User: A tryptophan sits on a helix lined with glutamates at this site on the MalT-like TPR region domain-containing protein from a Pirellulaceae bacterium. How does my nanobody meet it?

Target sequence: MADAPFDLLRAQRWFAVECNNAAWELLEKPNRTADETERMLHSAHASVHHWLAVGNELNRLRGMVLLANVYAGEGLSEGAVRYAELALALSEAAGEAQSPFDRATTLAAASRAYSLSGERENAQRFRALARQSAEKLEADDRPVFDQLCPSV

Starting nanobody: QVQLQESGGGLVQAGGSLRLSCATSTHSISRYNMAWFRQAPGKEREFVAVLLGESGVTDYANSVKNRFTISRDNAKNTVYLQMNSLKPEDTAVYYCAAKKNEYFLTRPSLYVNWGQGTQVTVSS

The two are predicted to dock like this:
Amino acid sequence: MADAPFDLLRAQRWFAVECNNAAWELLEKPNRTADETERMLHSAHASVHHWLAVGNELNRLRGMVLLANVYAGEGLSEGAVRYAELALALSEAAGEAQSPFDRATTLAAASRAYSLSGERENAQRFRALARQSAEKLEADDRPVFDQLCPSV
Amino acid sequence: QVQLQESGGGLVQAGGSLRLSCATSTHSISRYNMAWFRQAPGKEREFVAVLLGESGVTDYANSVKNRFTISRDNAKNTVYLQMNSLKPEDTAVYYCAAKKNEYFLTRPSLYVNWGQGTQVTVSS
């Protein structure tokens, strides 16, 4: 317990969630400014940083999916692929511990990343896998998946 | 699919307090991320507060931070919104919502489980 004037673990969890929400909200803005792009990337990385301290394996998986999506949203294909591949590895290690939603969104992030990098066959393969996994989604997950893996 | 029912709305003077309840049909409320949204006449439904089921973390809209508190009672499978220092601009229909994923927690269009809403009116 450091000399922090607050509950350190609670604060780290709070920032992990707050930064996650900020990053997703900025990702949805059309025509982000350069400042907004930097805030989005910093928020996504800050969220993951805090999850690495206090989170579990699923928090780490979801953080890599966030990073893959924010890099893809800026057309930064090298970063998008890096974090999508980390997400794929975590998703495969998680097996049945992850939800169908976690699996489907991980595969969607990989498809988007490979599409940006020009890896057409991988992009199509992961899109098909994502949609196959999405057949198992619960009703409350489907609108979010459709947002992350649009039909066209 | 979870059914949600809000209660506790009413008329209150500015500066007053009110506590909303959202009874749920689940026996495992901790598996859900629970949120409150509100909608004033002629406006879009807006985020108020969320409580994450797995981690217990809470988050709030800036307009209500430090005045509103979201909480839950796992034994009663009920979520609450304690509203203090109420202002006329807090006047709205308040809705409880729930989902299991942690994505887009502040976007009402990405929730499918909703209560019927309860009216809160704050007079000057």
């Amino acid at each position: 317990m450091a000399d922090a004037p607050f509950d350190l673990l609670r604060a780290q969890r709070w920032f992990a969630v707050e930064c996650n929400n900020a990053a997703w909200e900025l990702l949805e803005k059309p025509n982000r400014t350069a400042d907004e792009t930097e805030r989005m990337l910093h928020s996504a990385h800050a969220s993951v940083h805090h999850w690495l301290a206090v989170g579990n394996e699923l928090n780490r998986l979801r953080g890599m999916v966030l990073l893959a999506n924010v890099y893809a949203g800026e057309g930064l294909s090298e970063g998008a692929v890096r974090y999508a591949e980390l997400a794929l590895a975590l998703s495969e290690a998680a097996g049945e511990a992850q939800s169908p939603f976690d699996r489907a969104t991980t595969l969607a992030a990989a498809s988007r990343a490979y599409s940006l990098s020009g890896e057409r066959e991988n992009a199509q393969r992961f899109r098909a896998l994502a949609r196959q996994s999405a057949e198992k989604l619960e009703a409350d997950d489907r609108p979010v998946f459709d947002q992350l893996c649009p039909s066209v | 699919q979870v059914q949600l029912q809000e209660s506790g709305g009413g008329l209150v003077q500015a500066g007053g307090s009110l506590r909303l309840s959202c009874a749920t049909s689940t026996h495992s409320i901790s598996r859900y991320n629970m949120a409150w949204f509100r909608q004033a006449p002629g406006k879009e439904r807006e985020f108020v507060a969320v409580l994450l089921g797995e981690s217990g973390v809470t988050d709030y809209a800036n307009s209500v931070k430090n005045r509103f508190t979201i909480s839950r009672d796992n034994a009663k499978n009920t979520v609450y919104l304690q509203m203090n220092s109420l202002k006329p601009e807090d006047t709205a229909v308040y809705y409880c919502a729930a989902k299991k994923n942690e994505y887009f927690l502040t976007r009402p269009s990405l929730y499918v489980n909703w209560g019927q809403g309860t009216q809160v009116t704050v007079s000057s």

Expert: Every structure and outcome here is a computed prediction, untested by experiment. Numbering runs sequentially along each chain, without an antibody scheme.

That tryptophan, target W24, lies against Y103 and F104 of the binder's CDR3 loop. Binder K100 and R107 form salt bridges with target E138 and E28, respectively, while CDR2 rests on target W14 and V17. Each mutant is compared with the parent sequence, meaning the best design so far.

User: Does N113->P reduce the binder's predicted affinity?

Expert: Yes, sharply. Binder N113, at the end of CDR3, only grazes target D140, yet the mutant cannot be placed reliably. Proline restricts the backbone and removes its amide hydrogen, which may distort the loop's base.

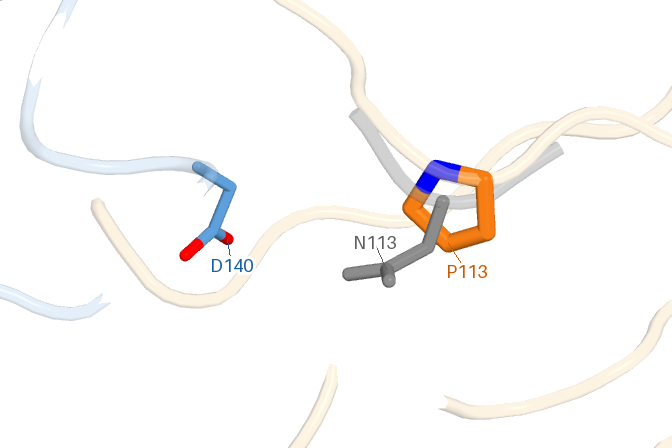
N113->P beside target D140, with the old side chain gray, the new one orange and target residues blue. Dashes in these pictures mark polar contacts in a single prediction; the discussion ignores those that don't recur across predictions.

User: Is E102->S/V112->A likely to gain or lose affinity?

Expert: Likely to lose it. In the parent sequence, binder E102 brushes target N20, and binder V112 rests against target D140 and P143. With both CDR3 side chains shortened, no dependable pose emerges. Lost packing is plausible, but neither swap is isolated.

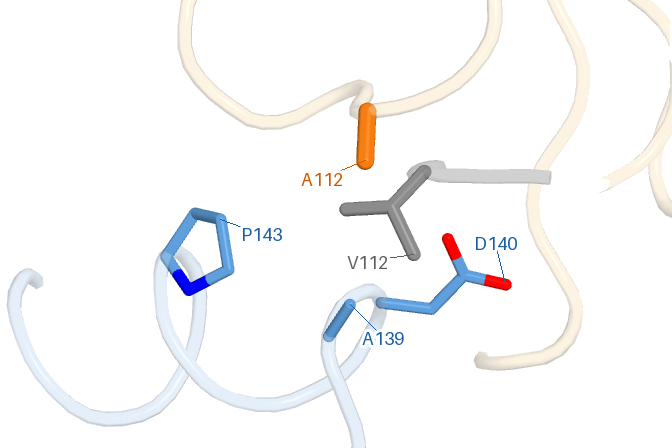
V112->A with target A139, D140 and P143.

User: What's the predicted binding outcome of L52->I?

Expert: No meaningful shift. Both isomers sit against target V17 from this CDR2 position, apparently offering similar hydrophobic surface. The parent sequence stays.

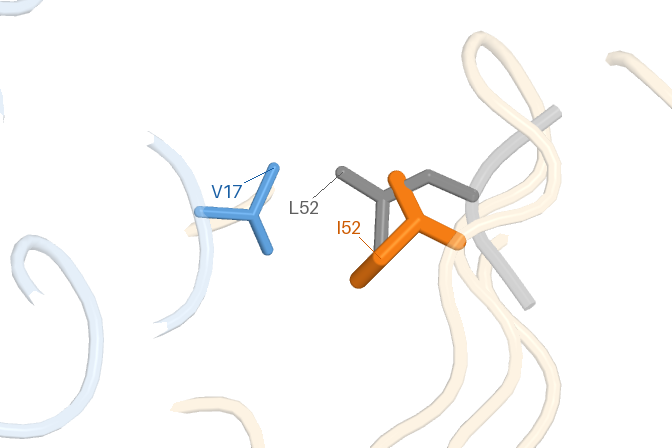
L52->I with target V17.

User: Would K100->R/R107->K be a step backward?

Expert: No, a large predicted step forward, and both swaps enter the parent sequence. Binder R100 keeps lysine's salt bridge to target E138 and backbone hydrogen bond to target D140, adding packing against the former and a salt bridge to the latter. Binder K107 still pairs with target E28, with less packing, and binder Y103 gains contact with target V65. Arginine's broad guanidinium group may suit the neighboring carboxylates, though the credit cannot be divided between the swaps.

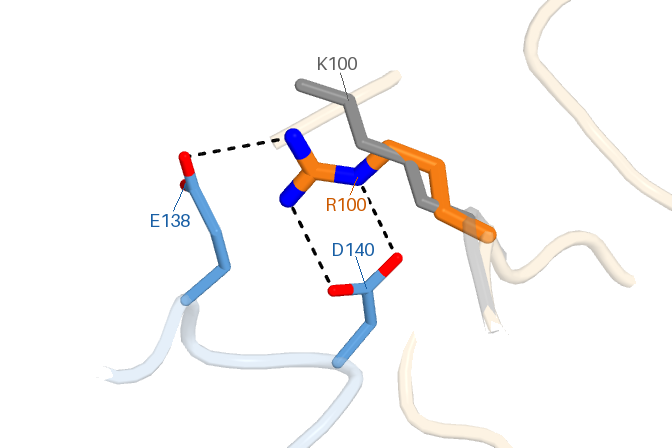
K100->R with target E138 and D140.

User: For binding, is S109->E an upgrade or a downgrade?

Expert: A predicted downgrade. Neither residue makes lasting contact with the target from this CDR3 position, so contacts don't explain it. Extra negative charge near an acidic surface is one possibility.

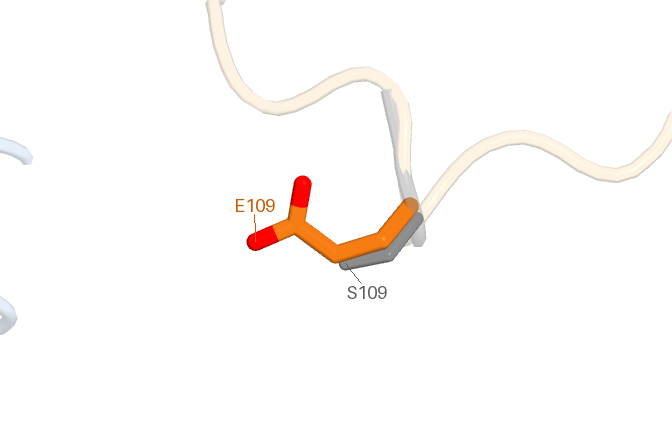
S109->E, with no target residue near enough to draw.

User: Does T106->I reduce the expected affinity?

Expert: Yes, greatly. Binder T106 in CDR3 hydrogen-bonds to target E25, and the mutant has no trustworthy pose. Isoleucine is bulkier and lacks the hydroxyl, probably making it a poor neighbor for that carboxylate.

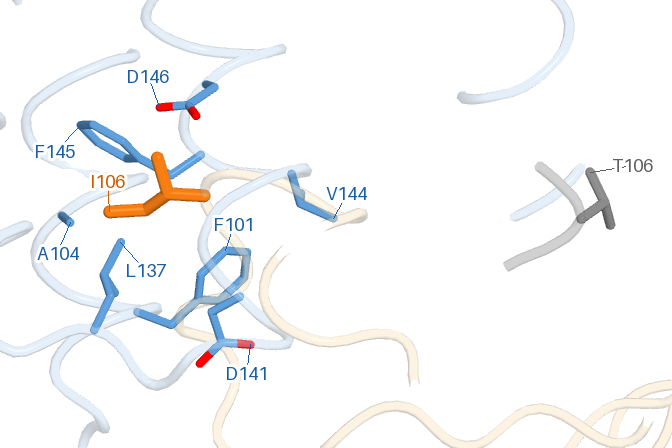
T106->I laid onto the parent sequence's pose, with target residues including F101, D141 and V144.

User: Assess whether L52->N is likely to gain or lose affinity.

Expert: Likely to gain, and N52 joins the parent sequence. It retains the contact with target V17 and adds a hydrogen bond to target N21. Neither leucine nor isoleucine has a side chain capable of that bond, which may explain the advantage.

The surrounding contacts shift too. Binder S55 and V57 pick up target V17 and E18, respectively, while binder D59 comes near the like-charged target E25. Binder E54 loses its salt bridge to target R62, binder V57 leaves target R13, and binder T58 loses a backbone hydrogen bond to target W14.

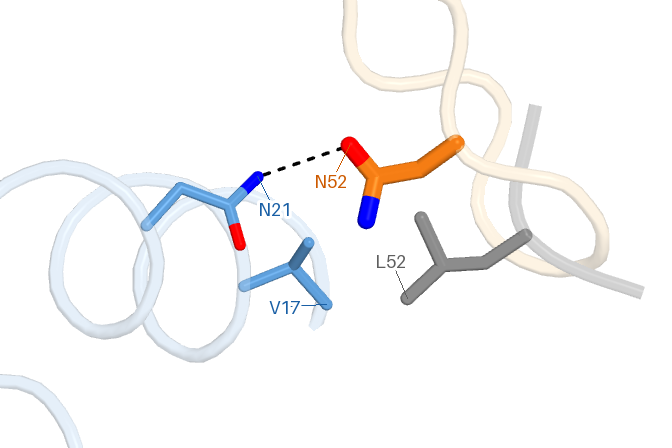
L52->N with target V17 and N21.

User: What's the binding outcome of T58->A/L110->Y?

Expert: No real change is predicted, so neither swap is kept. Binder position 58 only skims the target either way. In CDR3, Y110 preserves leucine's contacts with target P143, V144 and Q147, reaches target E28 and hydrogen-bonds to target Q147. Meanwhile, CDR2 loses some packing and its bond to target N21, so gains and losses may cancel.

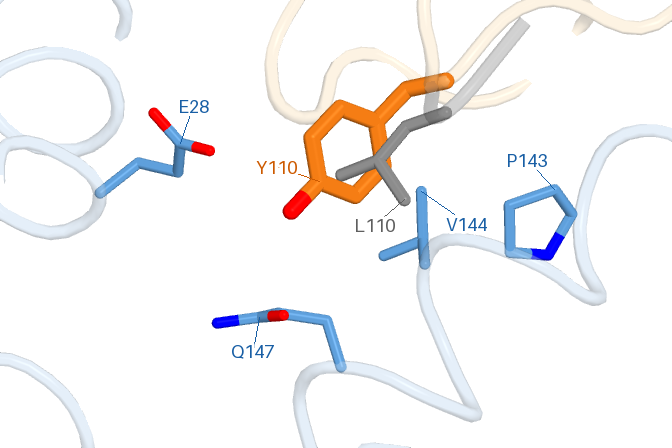
L110->Y with target E28, P143, V144 and Q147.

User: Would V57->I/R100->K set this binder back?

Expert: Yes, modelled binding worsens greatly. Binder I57 trades target E18 for R13, while binder N52 and S55 come away from target V17 and the bond to target N21 disappears. Binder K100 keeps the salt bridge to target E138 but lacks the one to D140. Both loops lose contacts, and this pair alone cannot apportion the blame.

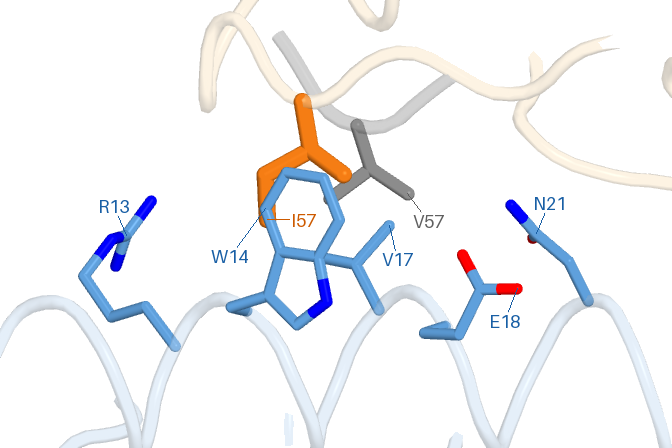
V57->I with target R13, W14, V17, E18 and N21.

User: Is K99->E an upgrade or a downgrade for binding?

Expert: A severe predicted downgrade. Binder K99 in CDR3 lies at the fringe of target D140 and V144, and the mutant finds no convincing placement. Reversing the charge beside that aspartate probably turns attraction into repulsion.

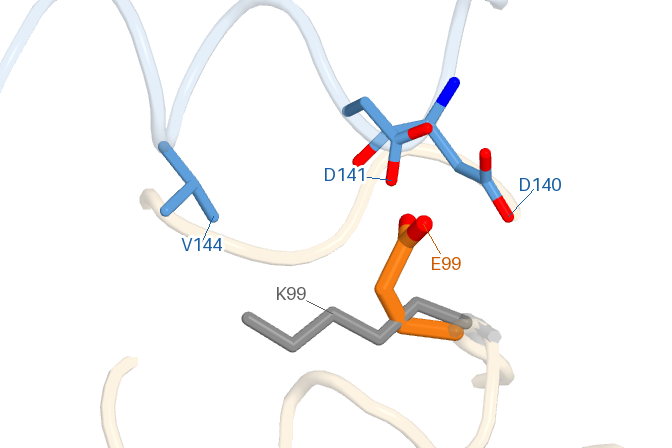
K99->E laid onto the parent sequence's pose, with target D140, D141 and V144.

User: Does L110->I lower the predicted affinity?

Expert: Yes, by a lot. Binder L110 covers target P143, V144 and Q147, whereas isoleucine misses the glutamine. CDR2 also loses some packing against target V17 and E18. Since tyrosine reaches target Q147 and is tolerated in its double mutant, reach may matter here, and branching nearer the backbone may fit poorly.

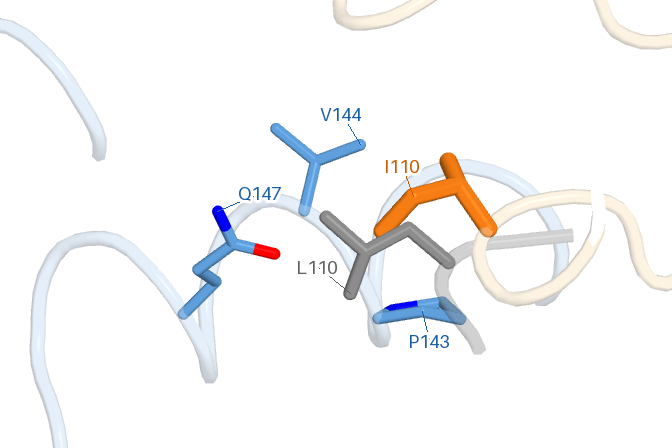
L110->I with target P143, V144 and Q147.

User: Is V57->I alone likely to gain or lose affinity?

Expert: Likely to lose a great deal. Isoleucine again keeps target W14 and V17 while exchanging E18 for R13, and binder N52 and S55 lose the same contacts as before. This swap is therefore damaging even with binder R100 present. One extra carbon seems enough to unseat its CDR2 neighbors.

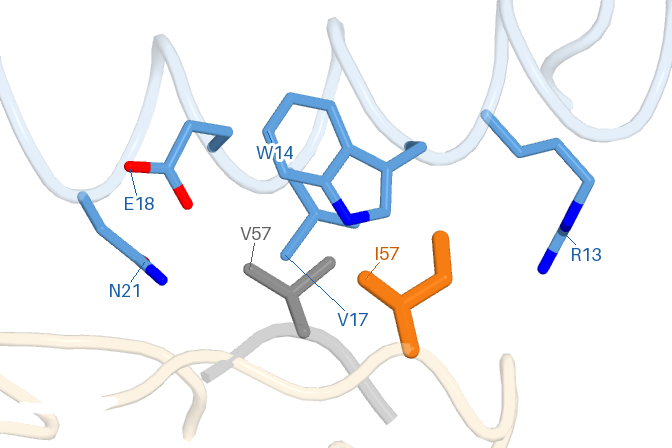
V57->I alone, with target R13, W14, V17, E18 and N21.

User: What does L105->M do to binding?

Expert: A large reduction is predicted. Binder L105 in CDR3 makes only glancing contact with target N21, yet methionine leaves the pose uncertain. So slight a contact doesn't account for the loss; leucine may help shape the loop.

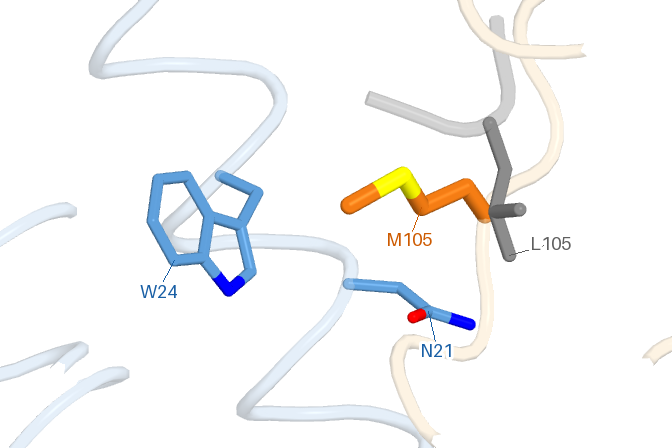
L105->M with target N21 and W24.

User: Would E102->Y/Y103->E be a step backward?

Expert: Yes, predicted binding is far worse. Binder E102 only skirts target N20, N21 and W24, but binder Y103 nestles against target W24, F101 and V144. The mutant has no reliable pose. Putting a carboxylate into that hydrophobic patch is a likely cost, although the swaps are not separated.

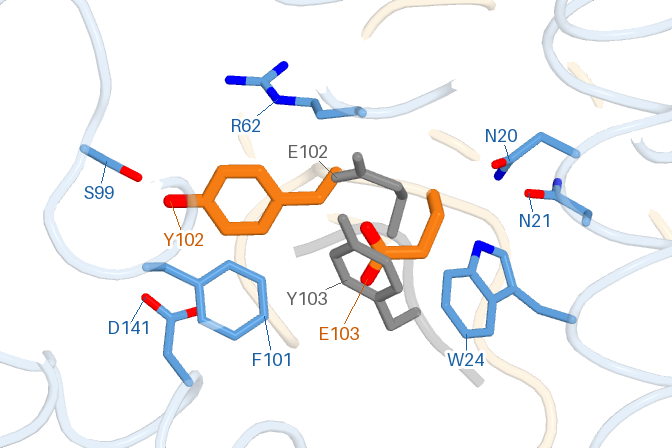
E102->Y/Y103->E laid onto the parent sequence's pose, with target residues including N20, N21, W24 and F101.

User: Is L105->Q a binding upgrade or downgrade?

Expert: A steep downgrade in the predictions. Leucine's light touch on target N21 gives way to no consistent contact, and CDR2 loses its bond to that asparagine plus some packing against target V17 and E18. A polar side chain here may disturb how the two loops sit together.

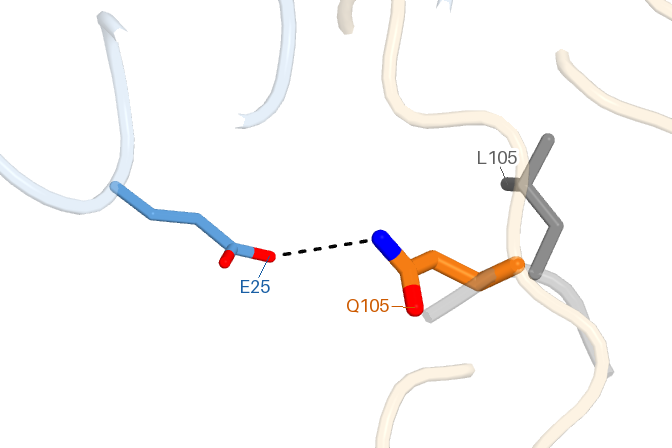
L105->Q with target E25, the parent binder laid onto the mutant's pose.

User: Does R100->M/E102->W reduce affinity?

Expert: Yes, the expected drop is large. Binder M100 keeps the backbone hydrogen bond to target D140 but, being uncharged, loses the salt bridges to target E138 and D140. Binder W102 leans on target R62 in place of glutamate's faint contacts, and CDR2 loses its bond to target N21. The missing positive charge is a plausible cause, though tryptophan's bulk could contribute.

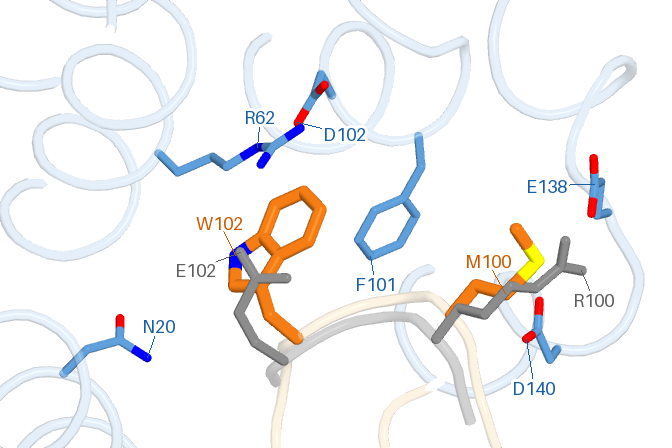
R100->M/E102->W with target residues including R62, E138 and D140.

User: Assess whether L105->F is likely to gain or lose affinity.

Expert: Likely to lose heavily. Leucine hardly meets target N21, but with phenylalanine the binder cannot be positioned with confidence. Flexible, polar and aromatic replacements all fare badly, suggesting that leucine's particular shape supports the binder's own conformation.

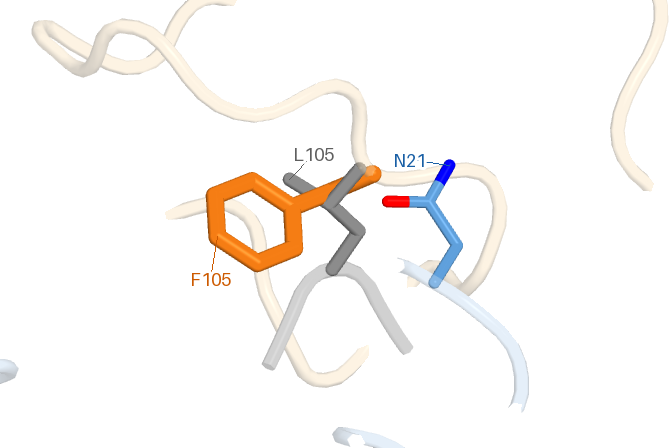
L105->F with target N21.

User: What's the binding outcome of N113->K?

Expert: No appreciable shift is predicted, and the swap is not kept. Binder K113 turns a marginal contact with target D140 into a salt bridge, but binder R100 loses its own bridge to that residue. The aspartate appears simply to change partners.

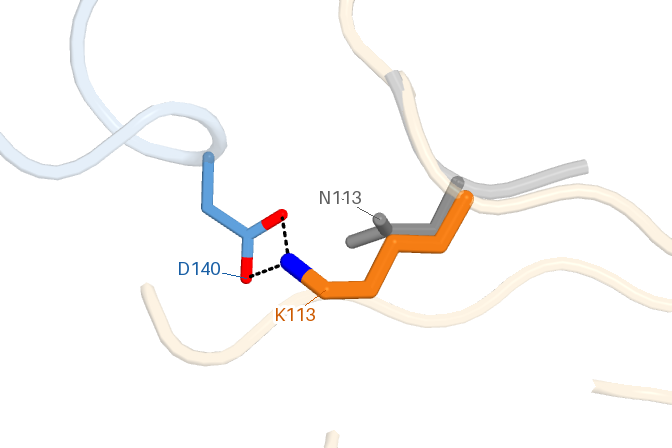
N113->K with target D140.

User: Which design comes out best overall?

Expert: The one carrying L52->N/K100->R/R107->K. It is predicted to bind far better than the starting nanobody, with moderate confidence in the modelled interface.

Final sequence: QVQLQESGGGLVQAGGSLRLSCATSTHSISRYNMAWFRQAPGKEREFVAVLNGESGVTDYANSVKNRFTISRDNAKNTVYLQMNSLKPEDTAVYYCAAKRNEYFLTKPSLYVNWGQGTQVTVSS

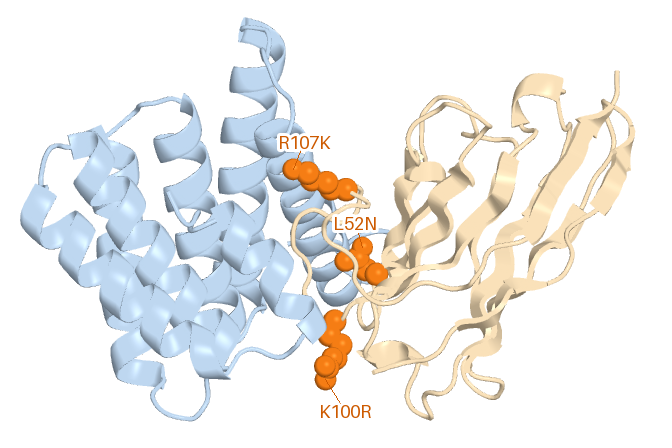
The whole final complex, with the target pale blue, the binder pale orange and the side chains changed by L52->N/K100->R/R107->K as orange spheres.

User: What does this target want from a binder?

Expert: The predictions favor an aromatic center flanked by positive charge. Binder Y103 and F104 together cover target W24, F101, V144 and L148. On one side, binder R100 pairs with target E138 and D140, and binder N101 hydrogen-bonds to target D140 and D141. On the other, binder K107 pairs with target E28. The predictions also favor a small polar threonine at binder 106, a side chain at binder 110 that reaches target Q147, and probably valine's packing at binder 112.

In CDR2, they favor compact residues: asparagine at 52 to hydrogen-bond with target N21, and valine at 57 against target W14, V17 and E18.

They argue against glutamate at binder 99, 109 and probably 103, isoleucine at 57, 106 or 110, and proline at 113. Binder L105 is best left alone, however little of the target it touches.